An antibody against this site on a bacterial RNA-binding S4 domain-containing protein faced a problem of mixed chemistry. The target's strands carried hydrophobic side chains among lysines and glutamates, with asparagines in a neighbouring loop, so covering the nonpolar surface also meant accommodating polar groups.

The target sequence was: MDLFLKLSRIIKRRTLAKKLCEEGRIKVNNIVARASKNIIPGDIITIEQKNRIRTYCVISIPQKSTKITKNEIAKLLSEEDR

The starting antibody Fv was: VH: QVQLVQSGAEVKKPGSSVKVSCKASGGNKRYNIISWVRQAPGQGLEWMGWIIIDAGVKNYAQKFQGRVIITADESSNTAYMELNSLKSEDTAVYYCAKIGYELDKGPGSHITFYLDIWGQGTMVTVSS VL: DIVLTQTPLSLPVSLGDQASISCRSSQSVSEDDYYFPIHWYLQKPGQSPKLLIYKVDSRASGVPDRFSGSGSGTDFTLKISRVEAEDLGVYFCSQRDKGNRWTFGAGTKLELK

In silico complex, binder last:
């Protein structure tokens, strides 16, 4: 999951994504998820950050070696201020 | 708000296929997540699957895996449900419904999904 | 899959009666003890289902305050304080399970005696 969040540009740094997971601030399908959680298309990710809560639906899983030319890796469903 | 208009009633023979359409109009065109639910005569509701129209991501109920094909045409904002190898037990009203969602910002954020707006239903009768 | 069991399956009433409908889940619908994604739909005769109550106790837009929901754990209840003719129909409880699958109760038919 933490790599997915970085590659999708939802979270700038993989280390920050891992820290947010460890703090219980990232849920997959309303369940607090570890940084190592496997993500599949259709999963719903909720991210609690300092100033915002964002919810995404996973569209595709990026590959490390690929040129990421797909326009959407995750779709923003909701963004709320805290 | 959005309205869902479904295709008309159909009479089918066992072993054939049916394709029901669901056109979303009005409201916000983005993030239309359409669910398919059926109701046999005098019976309860049975979920079949969902699709995000503008992304093509979909999920099927296990019972229908391999027999149902859910598709969408983004340009017409229309979802489709095709059910293959029809049996008499597939006689039902088939509904599409737009999935609504709400973020609860209370202790531990939760996103809640519900079937917000329903189409008028499409009767599919499977008879020999 | 999570099974939702509704009782009763048929509820005969007189207009003005209080009505109470039960929905019990076969297992917890959430990891938390304060969040339950249980929803109620009303299907009036000849109509599509319509959202009535979501997330246990939140009324959908335009739903009268004579409808109330309650419950926690695996036991949930829909109450109608005074039944009106427009309330007749079939009531379904619903949940979206941890595997992102929807399930429904079998329905409770609210009908006149």
């Amino acid at each position: 999951m933490d790599l997915f969040l970085k590659l999708s540009r939802i979270i700038k740094r993989r280390t920050l994504a891992k820290k947010l997971c460890e703090e219980g601030r990232i849920k997959v399908n309303n369940i607090v998820a570890r940084a190592s959680k496997n993500i599949i298309p259709g999963d719903i990710i909720t991210i609690e950050q300092k100033n915002r809560i964002r919810t995404y639906c996973v569209i595709s899983i990026p590959q490390k070696s690929t040129k990421i030319t797909k326009n959407e890796i995750a779709k923003l469903l909701s963004e709320e201020d805290r | 708000q959005v309205q869902l208009v479904q295709s008309g009633a159909e009479v089918k023979k066992p072993g054939s296929s049916v394709k029901v359409s669901c056109k979303a109009s009005g409201g916000n065109k983005r993030y239309n997540i359409i669910s398919w639910v059926r109701q046999a005569p005098g019976q309860g509701l049975e979920w079949m699957g969902w699709i995000i129209i503008d992304a093509g991501v979909k999920n099927y109920a296990q019972k229908f895996q391999g027999r149902v094909i859910i598709t969408a045409d983004e340009s017409s904002n229309t979802a489709y449900m095709e059910l293959n190898s029809l049996k008499s037990e597939d006689t039902a009203v088939y509904y599409c419904a737009k999935i609504g969602y709400e973020l609860d910002k209370g202790p531990g954020s939760h996103i809640t999904f519900y079937l917000d707006i329903w189409g008028q239903g499409t009767m599919v009768t499977v008879s020999s | 899959d999570i099974v939702l069991t509704q009782t009763p399956l048929s509820l005969p009433v007189s207009l003005g009666d209080q009505a109470s409908i039960s929905c019990r889940s076969s297992q917890s619908v959430s990891e938390d003890d304060y969040y339950f994604p249980i929803h109620w739909y009303l299907q009036k005769p000849g109509q599509s289902p319509k959202l009535l109550i979501y997330k246990v106790d939140s009324r959908a837009s335009g739903v009268p305050d004579r409808f109330s929901g309650s419950g926690s754990g695996t036991d949930f209840t829909l109450k109608i304080s005074r039944v009106e003719a427009e309330d007749l129909g079939v009531y379904f409880c619903s949940q979206r399970d941890k595997g992102n699958r929807w399930t429904f109760g079998a329905g409770t038919k609210l009908e006149l005696k």

Every structure and every effect on binding described here was predicted by computation, not measured. Numbering runs sequentially along each chain. Binder residues are marked VH or VL, and unmarked residues belong to the target. Each round mutated the reference, meaning the best design up to that point, and was compared with it.

## Round 1: VH 31 and 52

Mutating VH Tyr31 to Asn and VH Ile52 to Phe gave a better predicted binder, which became the reference. The tyrosine had rested against Lys75 and Leu76, whereas the asparagine hydrogen-bonded to the Leu76 backbone. The phenylalanine kept the isoleucine's contacts with Cys57 and Lys75 and also reached Leu77. Either the new bond or the wider hydrophobic coverage could have been responsible.

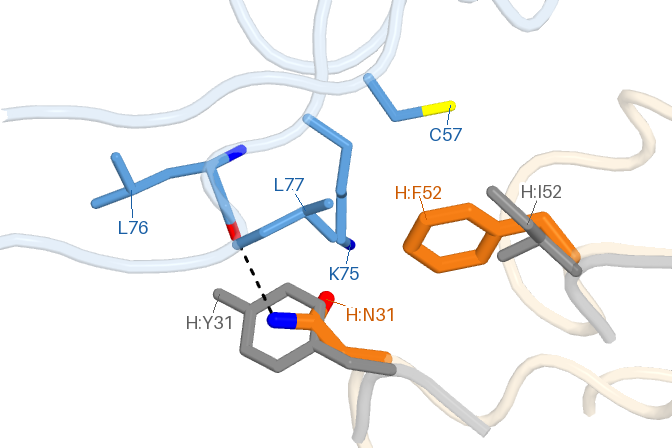
VH Ile52 to Phe and VH Tyr31 to Asn beside Cys57, Lys75, Leu76 and Leu77, with old side chains gray, new ones orange and target residues blue. Here and below, any dashes link polar atoms that lie close in one sampled model; the text goes by what most predictions agree on, which may be fewer bonds.

## Round 2: VL 32

VL Asp32 to Gly was predicted to weaken binding and was dropped. Neither residue held a steady contact with the target. Elsewhere, VL Glu31 lost its contact with Ile31, while hydrogen bonds appeared to Lys27 and Gly42. Glycine may have loosened the loop, but the contacts offered no clear explanation.

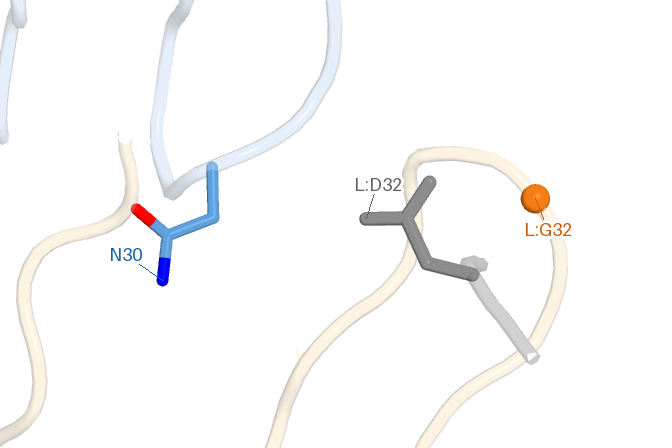
VL Asp32 to Gly, shown with Asn30.

## Round 3: VH 33

With VH Ile33 to Thr, predicted affinity fell sharply, and the reference stood. The isoleucine had only grazed Leu77, and threonine made no lasting contact. VH Asn31 also traded its bond to the Leu76 backbone for one to Lys75. A smaller, more polar side chain probably suited the surroundings of Leu77 poorly, though the loss was large for so light a contact.

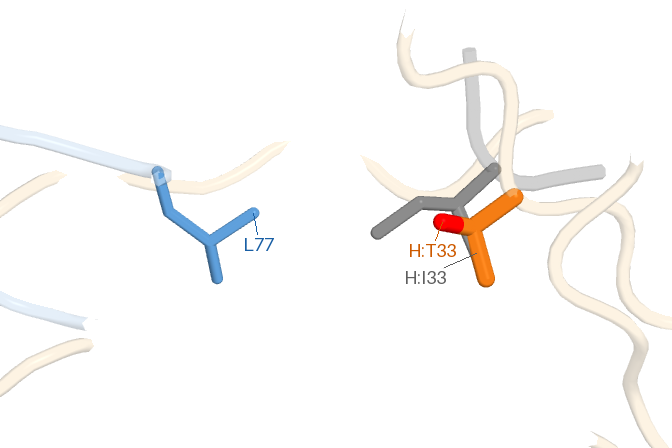
VH Ile33 to Thr near Leu77.

## Round 4: VH 55 and 113

VH Ala55 to Asp with VH Phe113 to Tyr came out far behind in the prediction and was discarded. In the reference, the alanine lay against Ile59 and the phenylalanine against Ile44 and Leu77. The variant could not be placed reliably on the target, so its contacts were unknown. Both mutations brought polar groups to hydrophobic contacts, and either might have been costly.

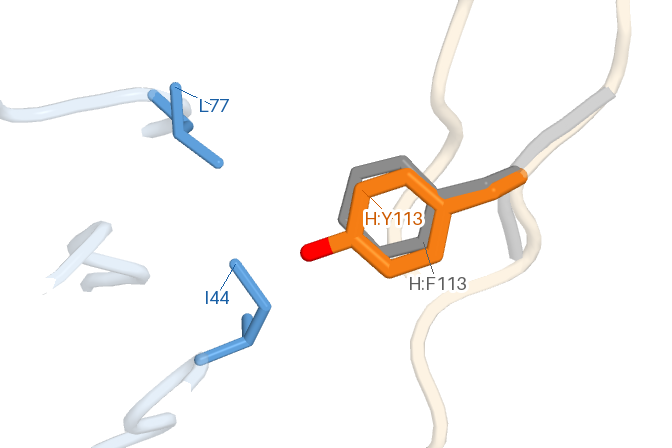
VH Phe113 to Tyr near Ile44 and Leu77, with the variant overlaid on the reference pose.

## Round 5: VH 54, 57, 109 and 113

Combining VH Asp54 to Glu, VH Val57 to Leu, VH Ser109 to Tyr and VH Phe113 to Val made a poorer predicted binder, and none was kept. The glutamate preserved the salt bridge to Lys75, the leucine added Pro41 to the Ile59 contact, and the tyrosine added packing against Glu48. Valine, however, only brushed Ile44, where phenylalanine had covered Ile44 and Leu77. That lost coverage was a plausible cause, though it was not isolated.

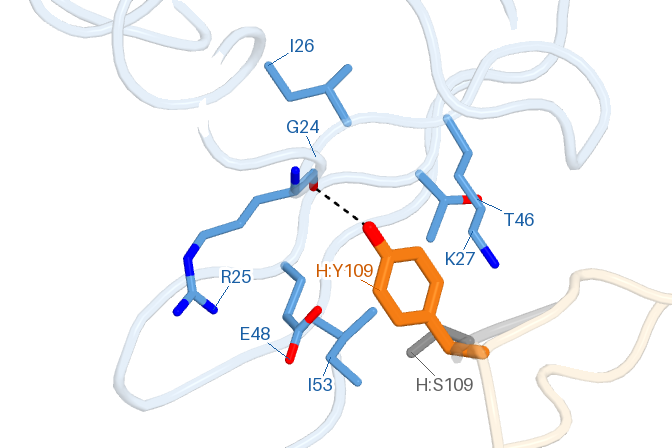
VH Ser109 to Tyr among target residues including Lys27, Thr46, Glu48 and Ile53.

## Round 6: VH 30, 52, 54 and 110

VH Arg30 to Asp, VH Phe52 to Leu, VH Asp54 to Glu and VH His110 to Phe together left predicted affinity about the same, so the reference stayed. Removing the arginine took a like charge away from Lys75, and the glutamate maintained the salt bridge there. VH Phe110 touched Lys27 as well as Asn30, but VH Leu52 fell short of Leu77. Gains and losses may have cancelled.

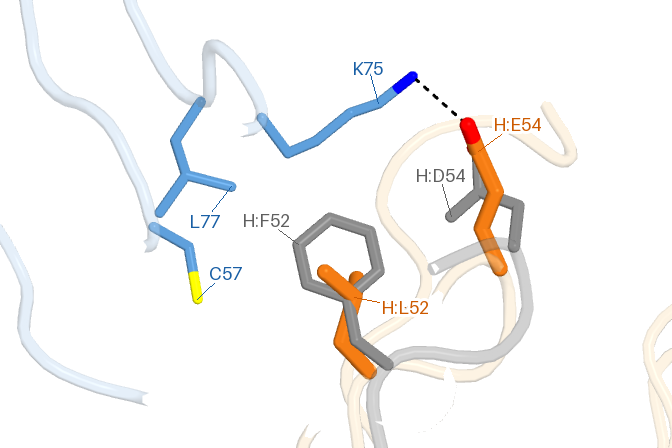
VH Phe52 to Leu and VH Asp54 to Glu beside Cys57, Lys75 and Leu77.

## Round 7: VH 101, 105 and 108, VL 35

A variant with VH Tyr101 to Leu, VH Lys105 to Thr, VH Gly108 to Lys and VL Tyr35 to His came out roughly level in the prediction and was not adopted. The leucine still touched Leu77 but could not bond to its backbone. The threonine packed against Ile53 and Glu80, giving up a salt bridge to Glu80 and a bond to the Asp81 backbone. The other two positions made little contact before or after. New hydrogen bonds from VH Ser109 to Lys27 and VH His110 to Asn30 may have compensated.

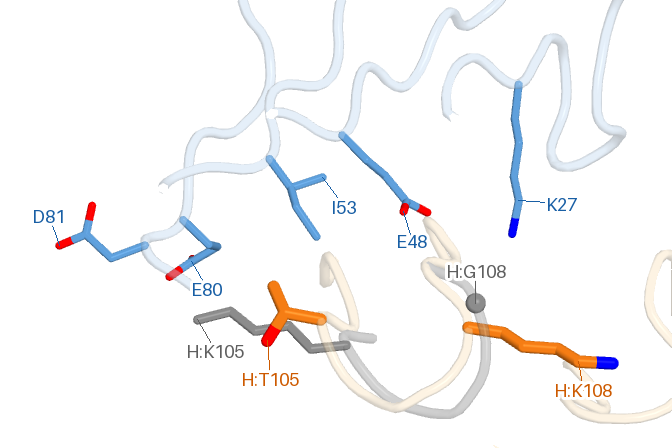
VH Lys105 to Thr and VH Gly108 to Lys with Lys27, Glu48, Ile53, Glu80 and Asp81.

## Round 8: VH 52, 110 and 111, VL 100

The design carrying VH Phe52 to Asp, VH His110 to Tyr, VH Ile111 to Asn and VL Asn100 to His was predicted to bind far worse and was set aside. No dependable model of its complex emerged. In the reference, VH Phe52 covered Cys57, Lys75 and Leu77, and VH Ile111 lay against Thr55. Making both polar was a likely burden, although the mutations near Asn29 and Asn30 could also have contributed.

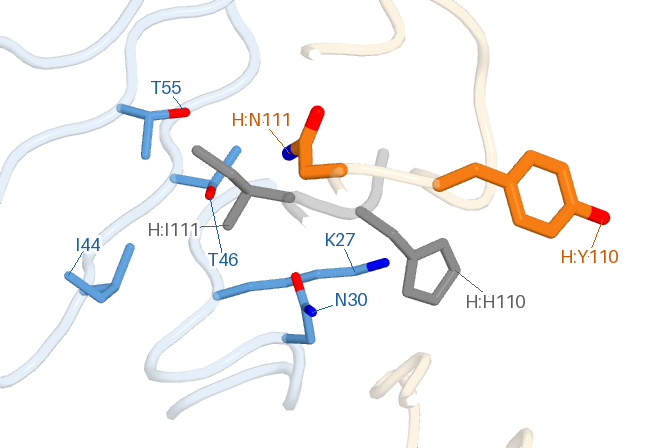
VH Ile111 to Asn and VH His110 to Tyr, overlaid on the reference pose, with Lys27, Asn30, Ile44, Thr46 and Thr55.

## Round 9: VH 33

VH Ile33 to Phe was predicted to strengthen binding and entered the reference. Where isoleucine had scarcely reached Leu77, the ring packed against both Leu77 and Cys57. VH Phe52 exchanged its Leu77 contact for Ile59, and VH Asn31 gained contact with Leu77. Taken with the threonine of round 3, this suggested an underfilled hydrophobic space that favored a larger nonpolar side chain.

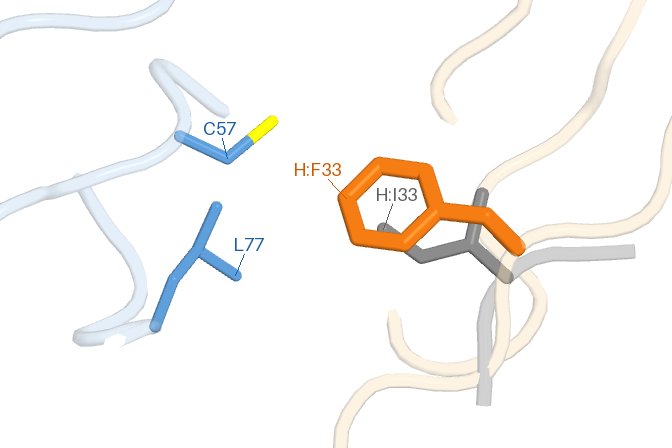
VH Ile33 to Phe beside Cys57 and Leu77.

## Round 10: VH 113

Mutating VH Phe113 to Asp produced a poorer predicted binder, so the phenylalanine stayed. Packing against Ile44 and Leu77 vanished, as did the hydrogen bonds from VH Asn31 and VH Tyr101 to the backbones of Leu76 and Leu77. The ring apparently both covered a hydrophobic patch and steadied nearby bonds, a reading consistent with rounds 4 and 5.

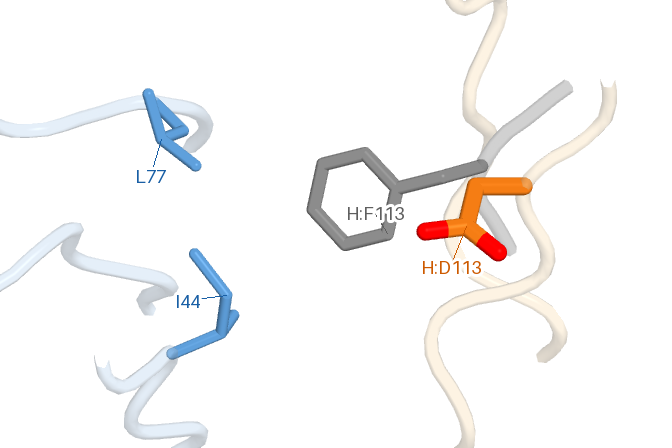
VH Phe113 to Asp near Ile44 and Leu77.

## Round 11: VH 111

VH Ile111 to Lys came out behind in the prediction and was not retained. The lysine kept the backbone hydrogen bond to Asn30 and the packing against Thr55, and added a hydrogen bond to Ser78 and a salt bridge to Glu80. Meanwhile, VH Lys105 lost contact with Ile53. The extra polar contacts may not have repaid the cost of stripping water from a charged group.

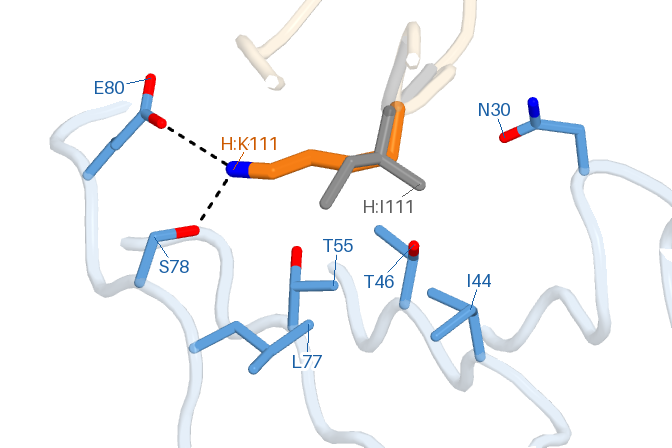
VH Ile111 to Lys among target residues including Asn30, Thr55, Ser78 and Glu80.

## Round 12: VH 105

After VH Lys105 to Tyr, predicted affinity fell steeply, and the reference was unchanged. Tyrosine still lay against Ile53 and Glu80 and also reached Arg82, but a hydrogen bond replaced the Glu80 salt bridge, and the bond to the Asp81 backbone disappeared. Lost charge was probably not the whole explanation, since threonine had been tolerated alongside other mutations in round 7. The bulky ring may also have fitted poorly.

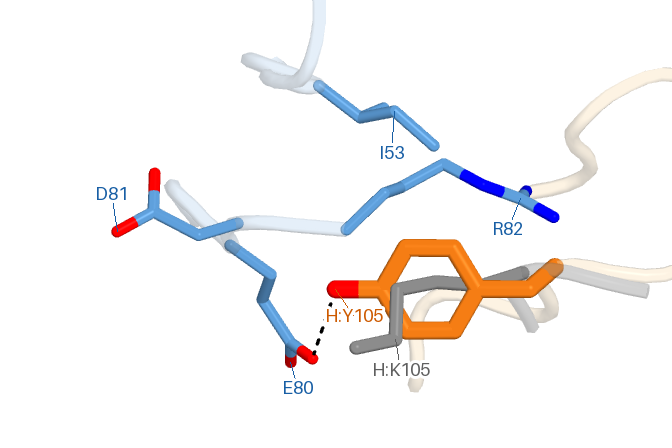
VH Lys105 to Tyr with Ile53, Glu80, Asp81 and Arg82.

## Round 13: VH 99, 109, 110 and 114

With VH Ile99 to Glu, VH Ser109 to Pro, VH His110 to Phe and VH Tyr114 to Phe, predicted affinity rose, and all four joined the reference. Proline kept the backbone bond to Lys27 and extended the packing from Ile53 to Thr46 and Glu48, perhaps also stiffening the loop. VH Phe110 added Lys27 to its Asn30 contact, as it had in the level result of round 6. VH positions 99 and 114 had no steady target contact before or after. No single mutation could be credited.

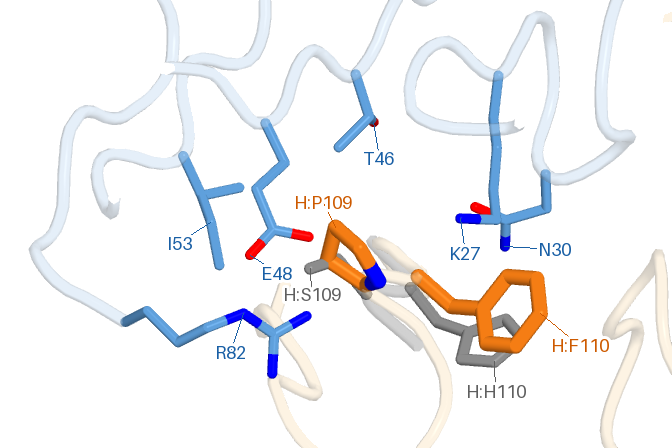
VH Ser109 to Pro and VH His110 to Phe with Lys27, Asn30, Thr46, Glu48, Ile53 and Arg82.

## Round 14: VH 57

VH Val57 to Trp was predicted to weaken binding greatly and was rejected. Valine had sat against Pro41 and Ile59, whereas tryptophan met Pro41 and Gly42, and the binder shifted on the target. VH Trp50 lost its own contact with Gly42, and VH Asn31 lost its bonds to Lys75 and Leu76. The indole was probably too large for this position.

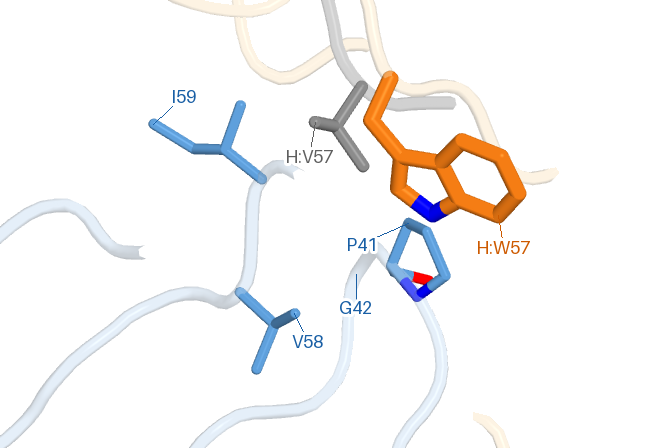
VH Val57 to Trp beside Pro41, Gly42, Val58 and Ile59.

## Round 15: VH 52 and 110, VL 35 and 96

The combination of VH Phe52 to Leu, VH Phe110 to Tyr, VL Tyr35 to Pro and VL Arg96 to Leu was predicted to bind worse and was not kept. VH Leu52 lost Ile59 and Leu77, and VH Tyr110 lost Lys27. Proline, which lacks an amide hydrogen, gave up a backbone-to-backbone bond with Asn30 while retaining other contact there. VL position 96 made no steady contact in either form. Any of the losses could have mattered.

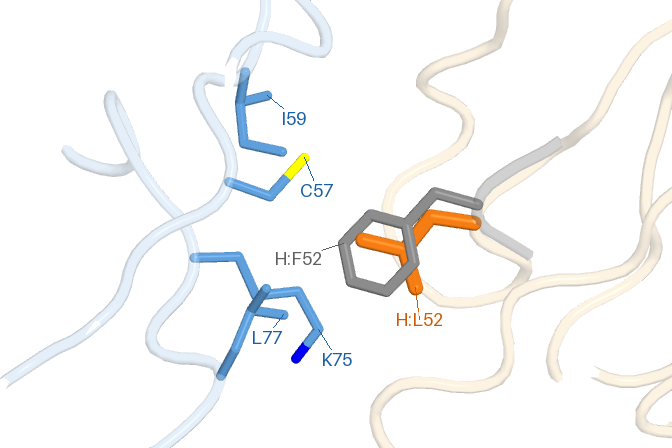
VH Phe52 to Leu with Cys57, Ile59, Lys75 and Leu77.

## The resulting design

The reference from round 13 was the best overall and a far better predicted binder than the starting Fv. Its mutations all lay in VH: Tyr31 to Asn, Ile33 to Phe, Ile52 to Phe, Ile99 to Glu, Ser109 to Pro, His110 to Phe and Tyr114 to Phe.

Its sequence was: VH: QVQLVQSGAEVKKPGSSVKVSCKASGGNKRNNFISWVRQAPGQGLEWMGWIFIDAGVKNYAQKFQGRVIITADESSNTAYMELNSLKSEDTAVYYCAKEGYELDKGPGPFITFFLDIWGQGTMVTVSS VL: DIVLTQTPLSLPVSLGDQASISCRSSQSVSEDDYYFPIHWYLQKPGQSPKLLIYKVDSRASGVPDRFSGSGSGTDFTLKISRVEAEDLGVYFCSQRDKGNRWTFGAGTKLELK

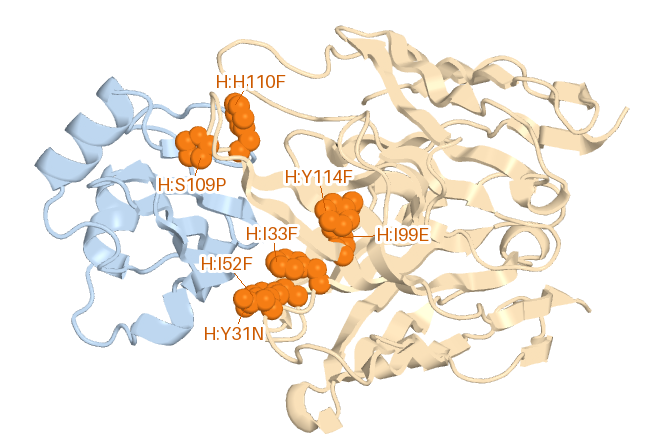
The whole final complex, with the target pale blue, the binder pale orange and side chains that differ from the start as orange spheres.

## What the target wanted

The predictions favored nonpolar rings over Ile44, Cys57, Ile59 and Leu77, supplied by phenylalanines at VH 33, 52 and 113. Single mutations supported VH 33 and 113, whereas VH 52 changed only alongside other positions. They also favored compact valine over tryptophan at VH 57, isoleucine over lysine at VH 111, and lysine over tyrosine at VH 105, facing Glu80 and the Asp81 backbone.

Around that core, the favored design had VH Asn31 bonding to the Leu76 and Leu77 backbone, VH Pro109 and VH Phe110 beside Lys27, and an acid at VH 54 paired with Lys75, although none was tested alone. VL contributed backbone bonds and packing along Asn29 to Val32.

The predictions disfavored small polar or charged replacements at the hydrophobic positions, and bulky rings at VH 57 and 105. Added contacts, even a new salt bridge, did not by themselves make a better predicted binder.